# Antibody variants against a SnoaL-like domain-containing protein

The target is a SnoaL-like domain-containing protein from Bacteroidota.

Target sequence: MDSTTTQETLHTIQNYLGALGQRDLEKLLTYFPENVDWLVPGNEEVAPWLGKKSTKKEVKAFFELLWANTEPLGAKIDHILAEDNHAVVTGEFSSRMTKTGKTYESLFSIHFTIENGLIIRYRLLEDSYGLVKALS

Starting antibody Fv, numbered sequentially along each chain: VH: QVQLVQSGAEVKKPGASVKVSCKASGYTFTDSYMNWVRQAPGQGLEWMGDIDVEYDFPQYDKKFQGRVTMTRDTSISTAYMELSRLRSDDTAVYYCARVAREESRFGSFDVWGQGTTVTVSS VL: DIQMTQSPSFLSASVGDRVTITCRASQGIRNRLAWYQQKPEKAPKRLIYAASNLESGVPSRFSGSGSGTEFTLTISSLQPEDFATYYCQQSRILPLTFGQGTKLEIK

The predicted pose of the binder on its target:
């Protein structure tokens, strides 16, 4: 375990969360490389922003489509854990689905791999059944 | 005894920025969410945003998005709210207000600061 | 956003009166409702949280009730120190929103 690398990983995650909180897409994208290993699993037919992404351009499209179809209603972080170049953020969030007006509440975990201050691997896990219900 | 003590009154010109501080005592500062609420003269209360003190994670009302920044310094148990590109209708009393971490982040406020008057005039 | 509407906006009453203030949410907020008292040039003070739970140190003449979209704050026997402005606040979703306030004055 390299404490300097762990501190750099944590710093990157905190900056990413700060940009997310500001809804600053331009700044948010600076934390991703041109090629990224991204996955948010779930029903892509019902929620077209989900699935595997490979480029910064596709990550941009994810946030654009997500925010066009959902209204963030708040989030709570339970834990941020980091070791070397890996990190996990856990918590819960609430969003309103623009199409249905329904509120979606979910636990989440985001798993990160960081290199040179950039998020090279991203995995967001959430309640995929709850999302389908809220979008239906 | 839980207490929030805010910085003093400010007079600013339109276009300027203001940064209000809120010093916490009597509890573990990181076990909380710090909220900022303002009240224009003769008006009601308006929530501006909050910050998760432990994880340095802010959330803002969309009307202030892009103009407001909420931060904290855990070494001196102090939260900050900065509002930029001030307008005359930003004239208000600005309060910090605590939600304890064991309550929901979207909770209600058990302790309030004394308020900081910010006047924006040309 | 959830709109919170208080009724009445202004109330004149005498010491000893029973006073009821209502708060209506534009959509369901479960029990995620708090009541605050604010005196002139002072910060608000929380009286009730989670719709019906009395804050420690608040006199038992204050009570809250309701769930969903309709809530009430009751003062069973009004005292001189109760003349203030009262606000409700929802905490179900962001942004957190307040009612417009109810100013309670001595008759």

All structures and all changes in binding are computed predictions, and none has been checked by experiment.

## Heavy-chain loops around target Lys76 and Ile77

In trial 1, heavy-chain p.Arg105Tyr in CDR-H3 is predicted to be beneficial. The arginine lies against target Lys76, whereas the tyrosine forms a hydrogen bond to that lysine through its backbone. Heavy-chain Tyr33 and Phe106 also gain contact with the lysine. Removing a positive charge beside another probably lets these loops settle closer. This variant becomes the parent, the design on which further mutations are made.

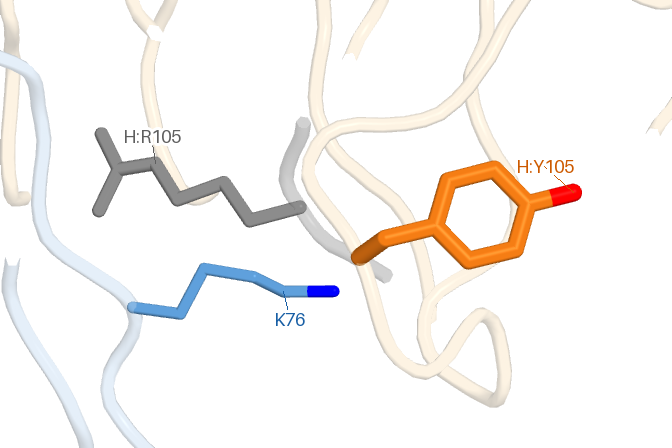
Heavy-chain p.Arg105Tyr beside target Lys76, with the old binder overlaid on the new pose, the old side chain in gray, the new one in orange and the target in blue. The close-ups each come from a single predicted structure, whose polar contacts are dashed; some don't hold up in repeat predictions, and the text doesn't count them.

Trial 2 tests heavy-chain p.Phe106Arg in CDR-H3, which is predicted to be neutral. The phenylalanine covers target Gly74, Ala75 and Lys76, while the arginine only grazes target Leu73 and Ser94. Heavy-chain Tyr33 and Tyr105 lose their contacts with target Lys76, but heavy-chain Tyr55 now rests on target Asp78 and hydrogen-bonds to its backbone. These changes may offset each other, and the parent is kept.

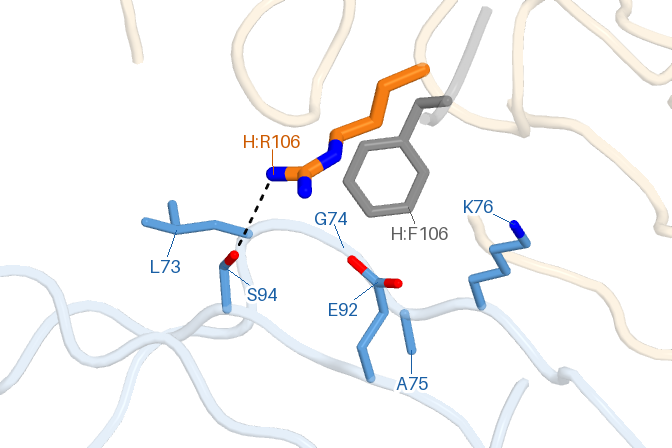
Heavy-chain p.Phe106Arg with target Leu73 to Lys76, Glu92 and Ser94.

Heavy-chain p.Tyr33Trp in CDR-H1, trial 3, is expected to hurt. Both rings touch target Lys76, but with tryptophan, heavy-chain Phe57, Gln59 and Tyr60 lose their packing against target Ala75, Gly74 and Gln22, respectively. The larger ring may be harder to accommodate, and the mutation is dropped.

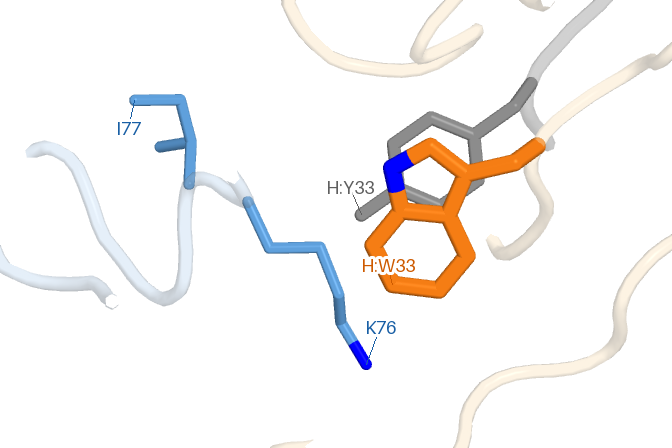
Heavy-chain p.Tyr33Trp with target Lys76 and Ile77.

With heavy-chain p.Arg101Tyr in CDR-H3, trial 4, the modelled interaction gets weaker. The arginine donates a hydrogen bond to the backbone of target Ile77, and the tyrosine finds no lasting contact. A long, flexible donor can plausibly reach a backbone carbonyl that a rigid ring cannot. The parent retains arginine.

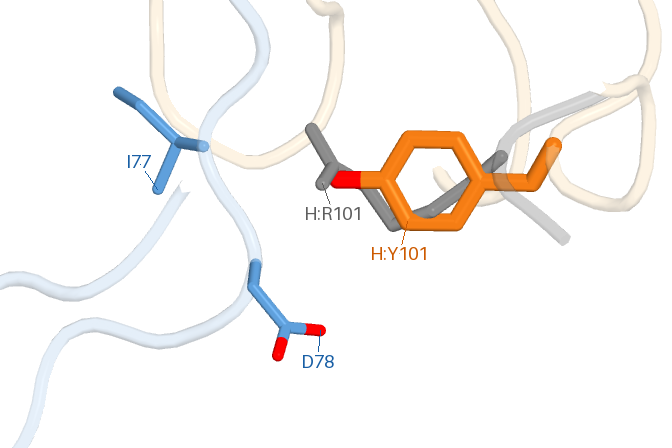
Heavy-chain p.Arg101Tyr with target Ile77 and Asp78.

Trial 5, heavy-chain p.Tyr33Glu, leaves predicted binding about the same and is not adopted. Despite its opposite charge, the glutamate only brushes target Lys76, on which the tyrosine rests. Heavy-chain Phe57, Gln59 and Tyr60 lose the same packing as in trial 3, so those losses alone do not explain the tryptophan result.

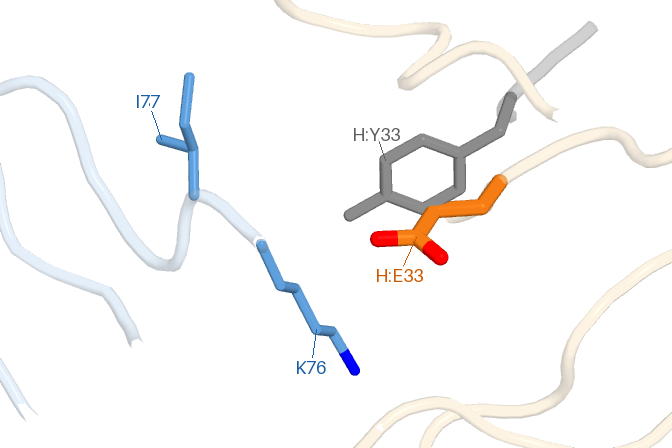
Heavy-chain p.Tyr33Glu with target Lys76 and Ile77.

## Heavy-chain contacts along the target strand

In trial 6, heavy-chain p.Gln59Tyr in CDR-H2 is predicted to be strongly deleterious. The glutamine lies over target Gly74 and Ala75 and hydrogen-bonds to the Ala75 backbone. The variant cannot be placed reliably on the target, so its contacts are unknown. A slim amide probably suits this close approach to the strand, where a bulky ring would struggle to make the same bond. Glutamine stays.

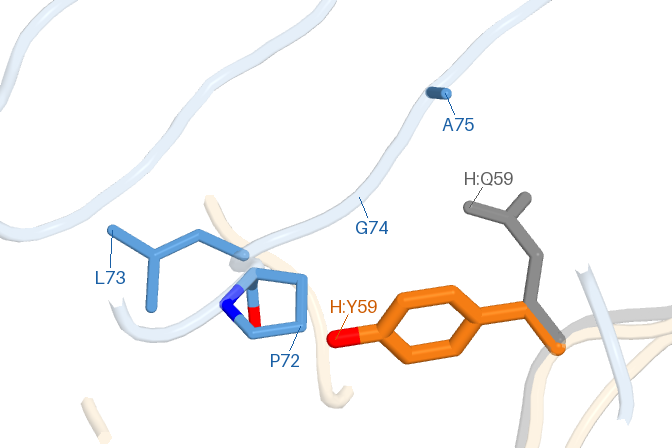
Heavy-chain p.Gln59Tyr, overlaid on the parent's pose, with target Pro72 to Ala75.

Trial 7 introduces heavy-chain p.Phe57Ser in CDR-H2, and the variant is far less likely to bind, by the model. The phenylalanine bridges Leu17 in a target helix and Ala75 and Ile77 in the target strand. No dependable binding geometry emerges for the serine variant. A small polar side chain presumably leaves this hydrophobic patch unfilled, and the parent stands.

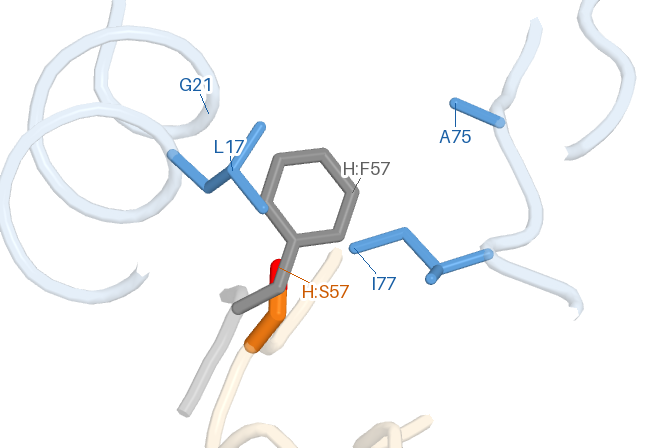
Heavy-chain p.Phe57Ser with target Leu17, Gly21, Ala75 and Ile77.

Heavy-chain p.Phe106Leu, trial 8, is expected to make little difference. The leucine gives up the ring's contacts with target Gly74 to Lys76 and makes no stable ones of its own. Heavy-chain Tyr33 and Tyr105 release target Lys76, and light-chain Arg30 loses its salt bridge to target Glu105. In exchange, heavy-chain Tyr105 meets target Gly74 and hydrogen-bonds to the Ala75 backbone, while heavy-chain Tyr55 bonds to the backbone of target Asp78. As in trial 2, other residues appear to compensate. The parent is unchanged.

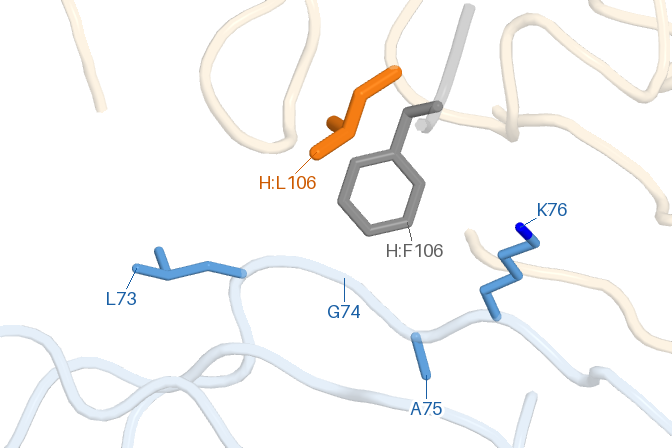
Heavy-chain p.Phe106Leu with target Leu73 to Lys76.

In trial 9, the variant carrying heavy-chain p.Tyr55Leu in CDR-H2 is predicted to bind much more weakly. The tyrosine spreads across target Ile77, His79 and Ile80, whereas the leucine variant has no trustworthy placement. Hydrophobicity alone seems insufficient here, and the reach and flat face of the ring may both matter. The mutation is discarded.

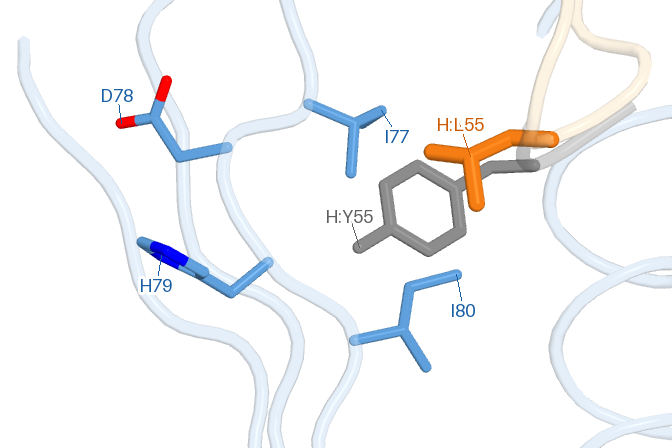
Heavy-chain p.Tyr55Leu with target Ile77 to Ile80.

## CDR-H2 at the target helix and strand, and CDR-L3 at Leu73 of the target

Trial 10 tests heavy-chain p.Asp56Asn in CDR-H2, and the modelled interaction gets much stronger. The aspartate hardly reaches target Gln14. The asparagine sits against that residue and hydrogen-bonds to its backbone, while its own backbone bonds to that of target Gly18. The backbone of heavy-chain Glu54 gains a hydrogen bond to target Gln14, and heavy-chain Phe57 extends its contacts to target Leu20 and Gly21.

Asparagine is about the size of aspartate, but it is uncharged and can donate a hydrogen bond to a carbonyl. That difference probably draws the loop onto the helix. The variant becomes the parent.

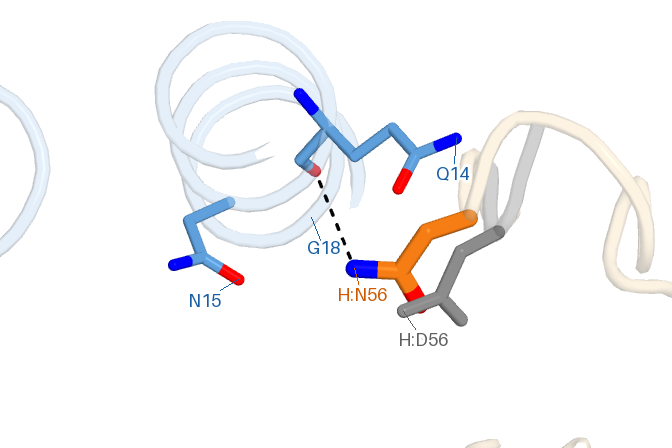
Heavy-chain p.Asp56Asn with target Gln14, Asn15 and Gly18.

Light-chain p.Ile93Leu in CDR-L3, trial 11, is expected to help. Both side chains lean on target Leu73, so the contacts do not explain the gain. The different branching of leucine may simply fit this nonpolar spot better. The mutation is carried forward into the parent.

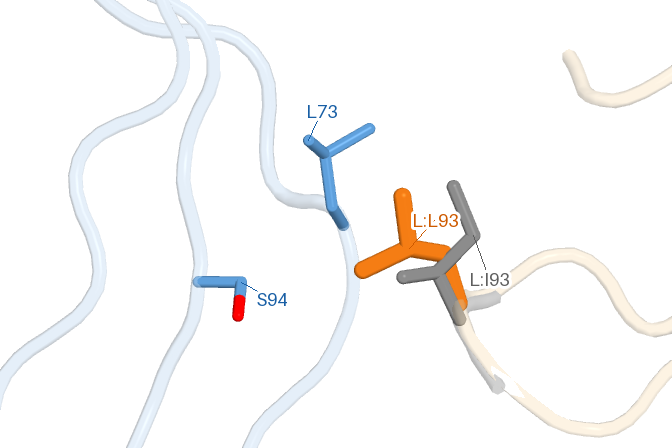
Light-chain p.Ile93Leu with target Leu73 and Ser94.

In trial 12, heavy-chain p.Asn56Leu is predicted to be deleterious. The asparagine's hydrogen bonds to target Gln14 and Gly18 give way to marginal contact. Heavy-chain Glu54 also loses its bond to target Gln14, and heavy-chain Phe57 and Pro58 lift off target Leu20 and Gly18, respectively. Because leucine is also uncharged, the advantage of asparagine probably depends on its amide and not solely on removing the aspartate's charge. Asparagine is retained.

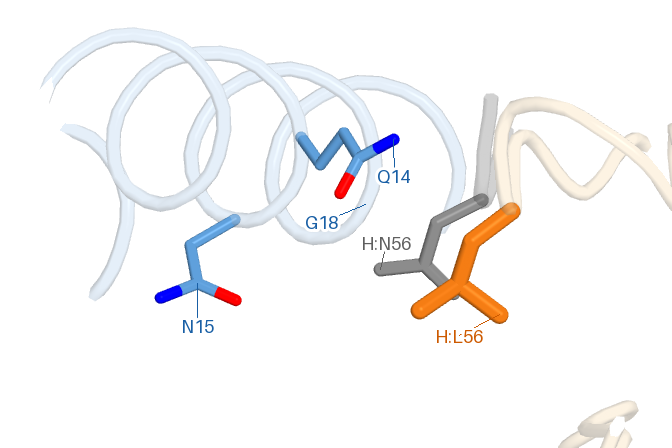
Heavy-chain p.Asn56Leu with target Gln14, Asn15 and Gly18.

Trial 13, heavy-chain p.Phe57Thr, is expected to hurt badly. The threonine still touches target Leu17 and Ile77 but misses Leu20, Gly21 and Ala75, and heavy-chain Glu54 and Asn56 lose their hold on target Gln14. Heavy-chain Tyr33 gains a hydrogen bond to the target Ile77 backbone, and light-chain Leu93 reaches target Thr103, apparently without making up the loss. Together with the serine result, this suggests that a large hydrophobic group is needed to span helix and strand. The parent keeps phenylalanine.

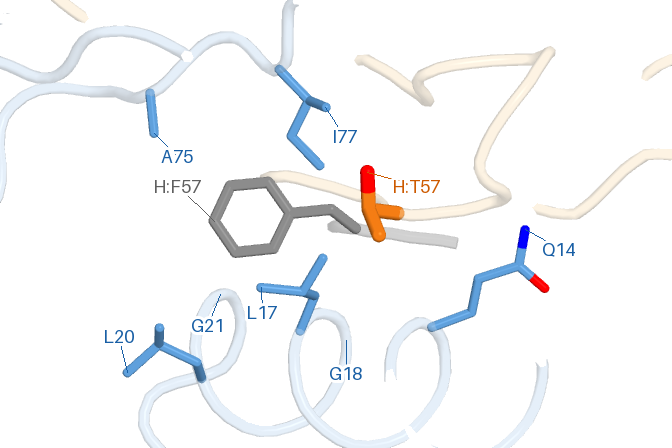
Heavy-chain p.Phe57Thr with target Gln14, Leu17, Gly18, Leu20, Gly21, Ala75 and Ile77.

With heavy-chain p.Tyr55Asp, trial 14, the antibody is much less likely to bind, by the model. The tyrosine covers target Ile77, His79 and Ile80, and the aspartate variant yields no reliable complex. A short, charged side chain is probably a poor match for this largely nonpolar surface and, like leucine, lacks the ring's breadth. Tyrosine stays.

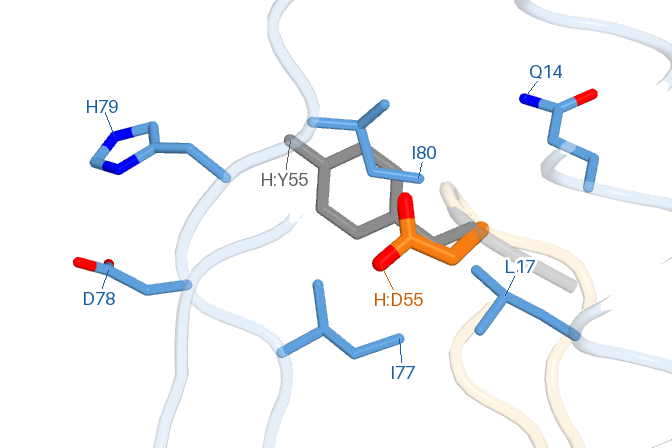
Heavy-chain p.Tyr55Asp, overlaid on the parent's pose, with target Gln14, Leu17 and Ile77 to Ile80.

## CDR-H3 and CDR-H1 beside target Lys76

In trial 15, heavy-chain p.Glu103Asp in CDR-H3 is predicted to be neutral. Both residues hydrogen-bond to target Lys76 through their backbone, and heavy-chain Phe106 gains contact with that lysine. Shortening the side chain probably matters little because both the charge and the backbone bond survive. The parent is kept.

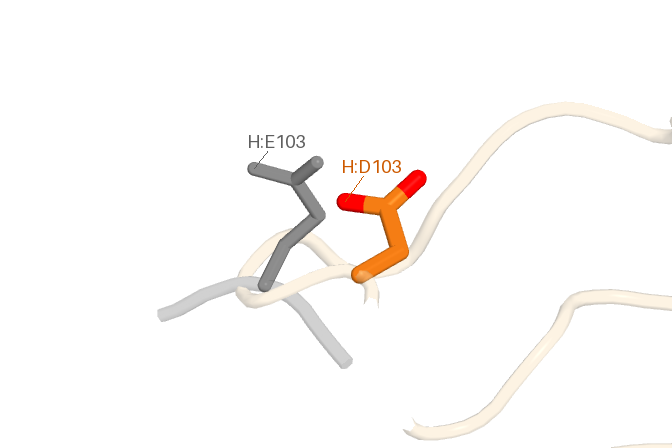
Heavy-chain p.Glu103Asp, with the old binder overlaid on the new pose and no target residue near enough to be drawn.

Heavy-chain p.Tyr33Ile, trial 16, leaves the modelled interaction essentially unchanged. In this parent the tyrosine only skims target Lys76 and Ile77, and the isoleucine makes no persistent contact. Heavy-chain Phe106 gains contact with target Lys76, while heavy-chain Gln59 loses its packing against target Gly74. The tyrosine seems to contribute little, and the mutation is not adopted.

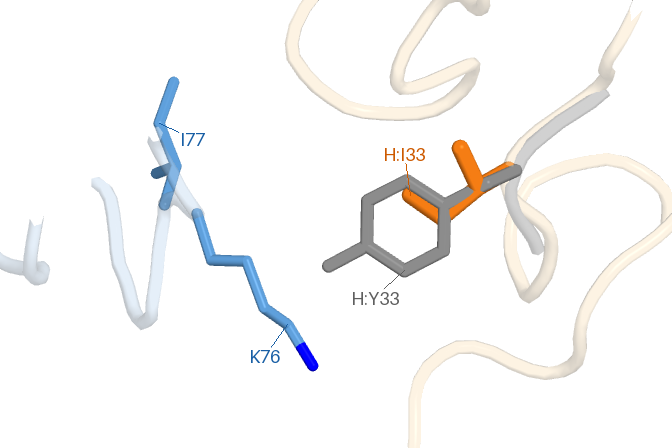
Heavy-chain p.Tyr33Ile with target Lys76 and Ile77.

## The interface as a whole

The best design combines heavy-chain p.Arg105Tyr and p.Asp56Asn with light-chain p.Ile93Leu. It is predicted to bind much more tightly than the starting design, and its interface is modelled with confidence.

Final sequence: VH: QVQLVQSGAEVKKPGASVKVSCKASGYTFTDSYMNWVRQAPGQGLEWMGDIDVEYNFPQYDKKFQGRVTMTRDTSISTAYMELSRLRSDDTAVYYCARVAREESYFGSFDVWGQGTTVTVSS VL: DIQMTQSPSFLSASVGDRVTITCRASQGIRNRLAWYQQKPEKAPKRLIYAASNLESGVPSRFSGSGSGTEFTLTISSLQPEDFATYYCQQSRLLPLTFGQGTKLEIK

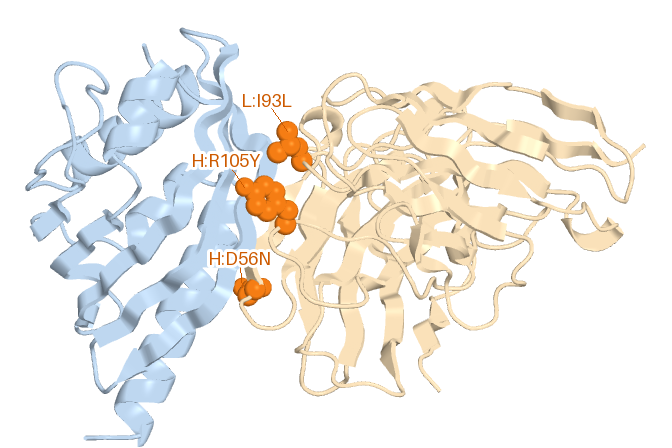
The final complex, with the target in pale blue, the binder in pale orange and the side chains that differ from the start as orange spheres.

The predictions favor a binder anchored by heavy-chain CDR-H2 across the target's helix and strand. In this loop they favor tyrosine at 55 over target Ile77, His79 and Ile80, and phenylalanine at 57 between target Leu17 and Ile77. They also favor amides that bond to the target backbone: heavy-chain Asn56 at target Gln14, and heavy-chain Gln59 at target Ala75. Smaller, nonaromatic residues at heavy-chain 55 or 57, aspartate or leucine at 56, and a bulky ring at 59 are all disfavored.

Around this core, the model prefers arginine to tyrosine at heavy-chain 101, although its bond to target Ile77 is not among the final design's main contacts. The preference reverses at heavy-chain 105, probably because arginine there sits beside the like charge of target Lys76. Leucine is preferred to isoleucine at light-chain 93, against target Leu73. Heavy-chain framework contacts with target Gln22 and the salt bridge from light-chain Arg92 to target Glu105 also appear in the modelled interface, but no trial tests them. Heavy-chain positions 33, 103 and 106 are predicted to tolerate the substitutions tried, except for tryptophan at 33, which the predictions advise against.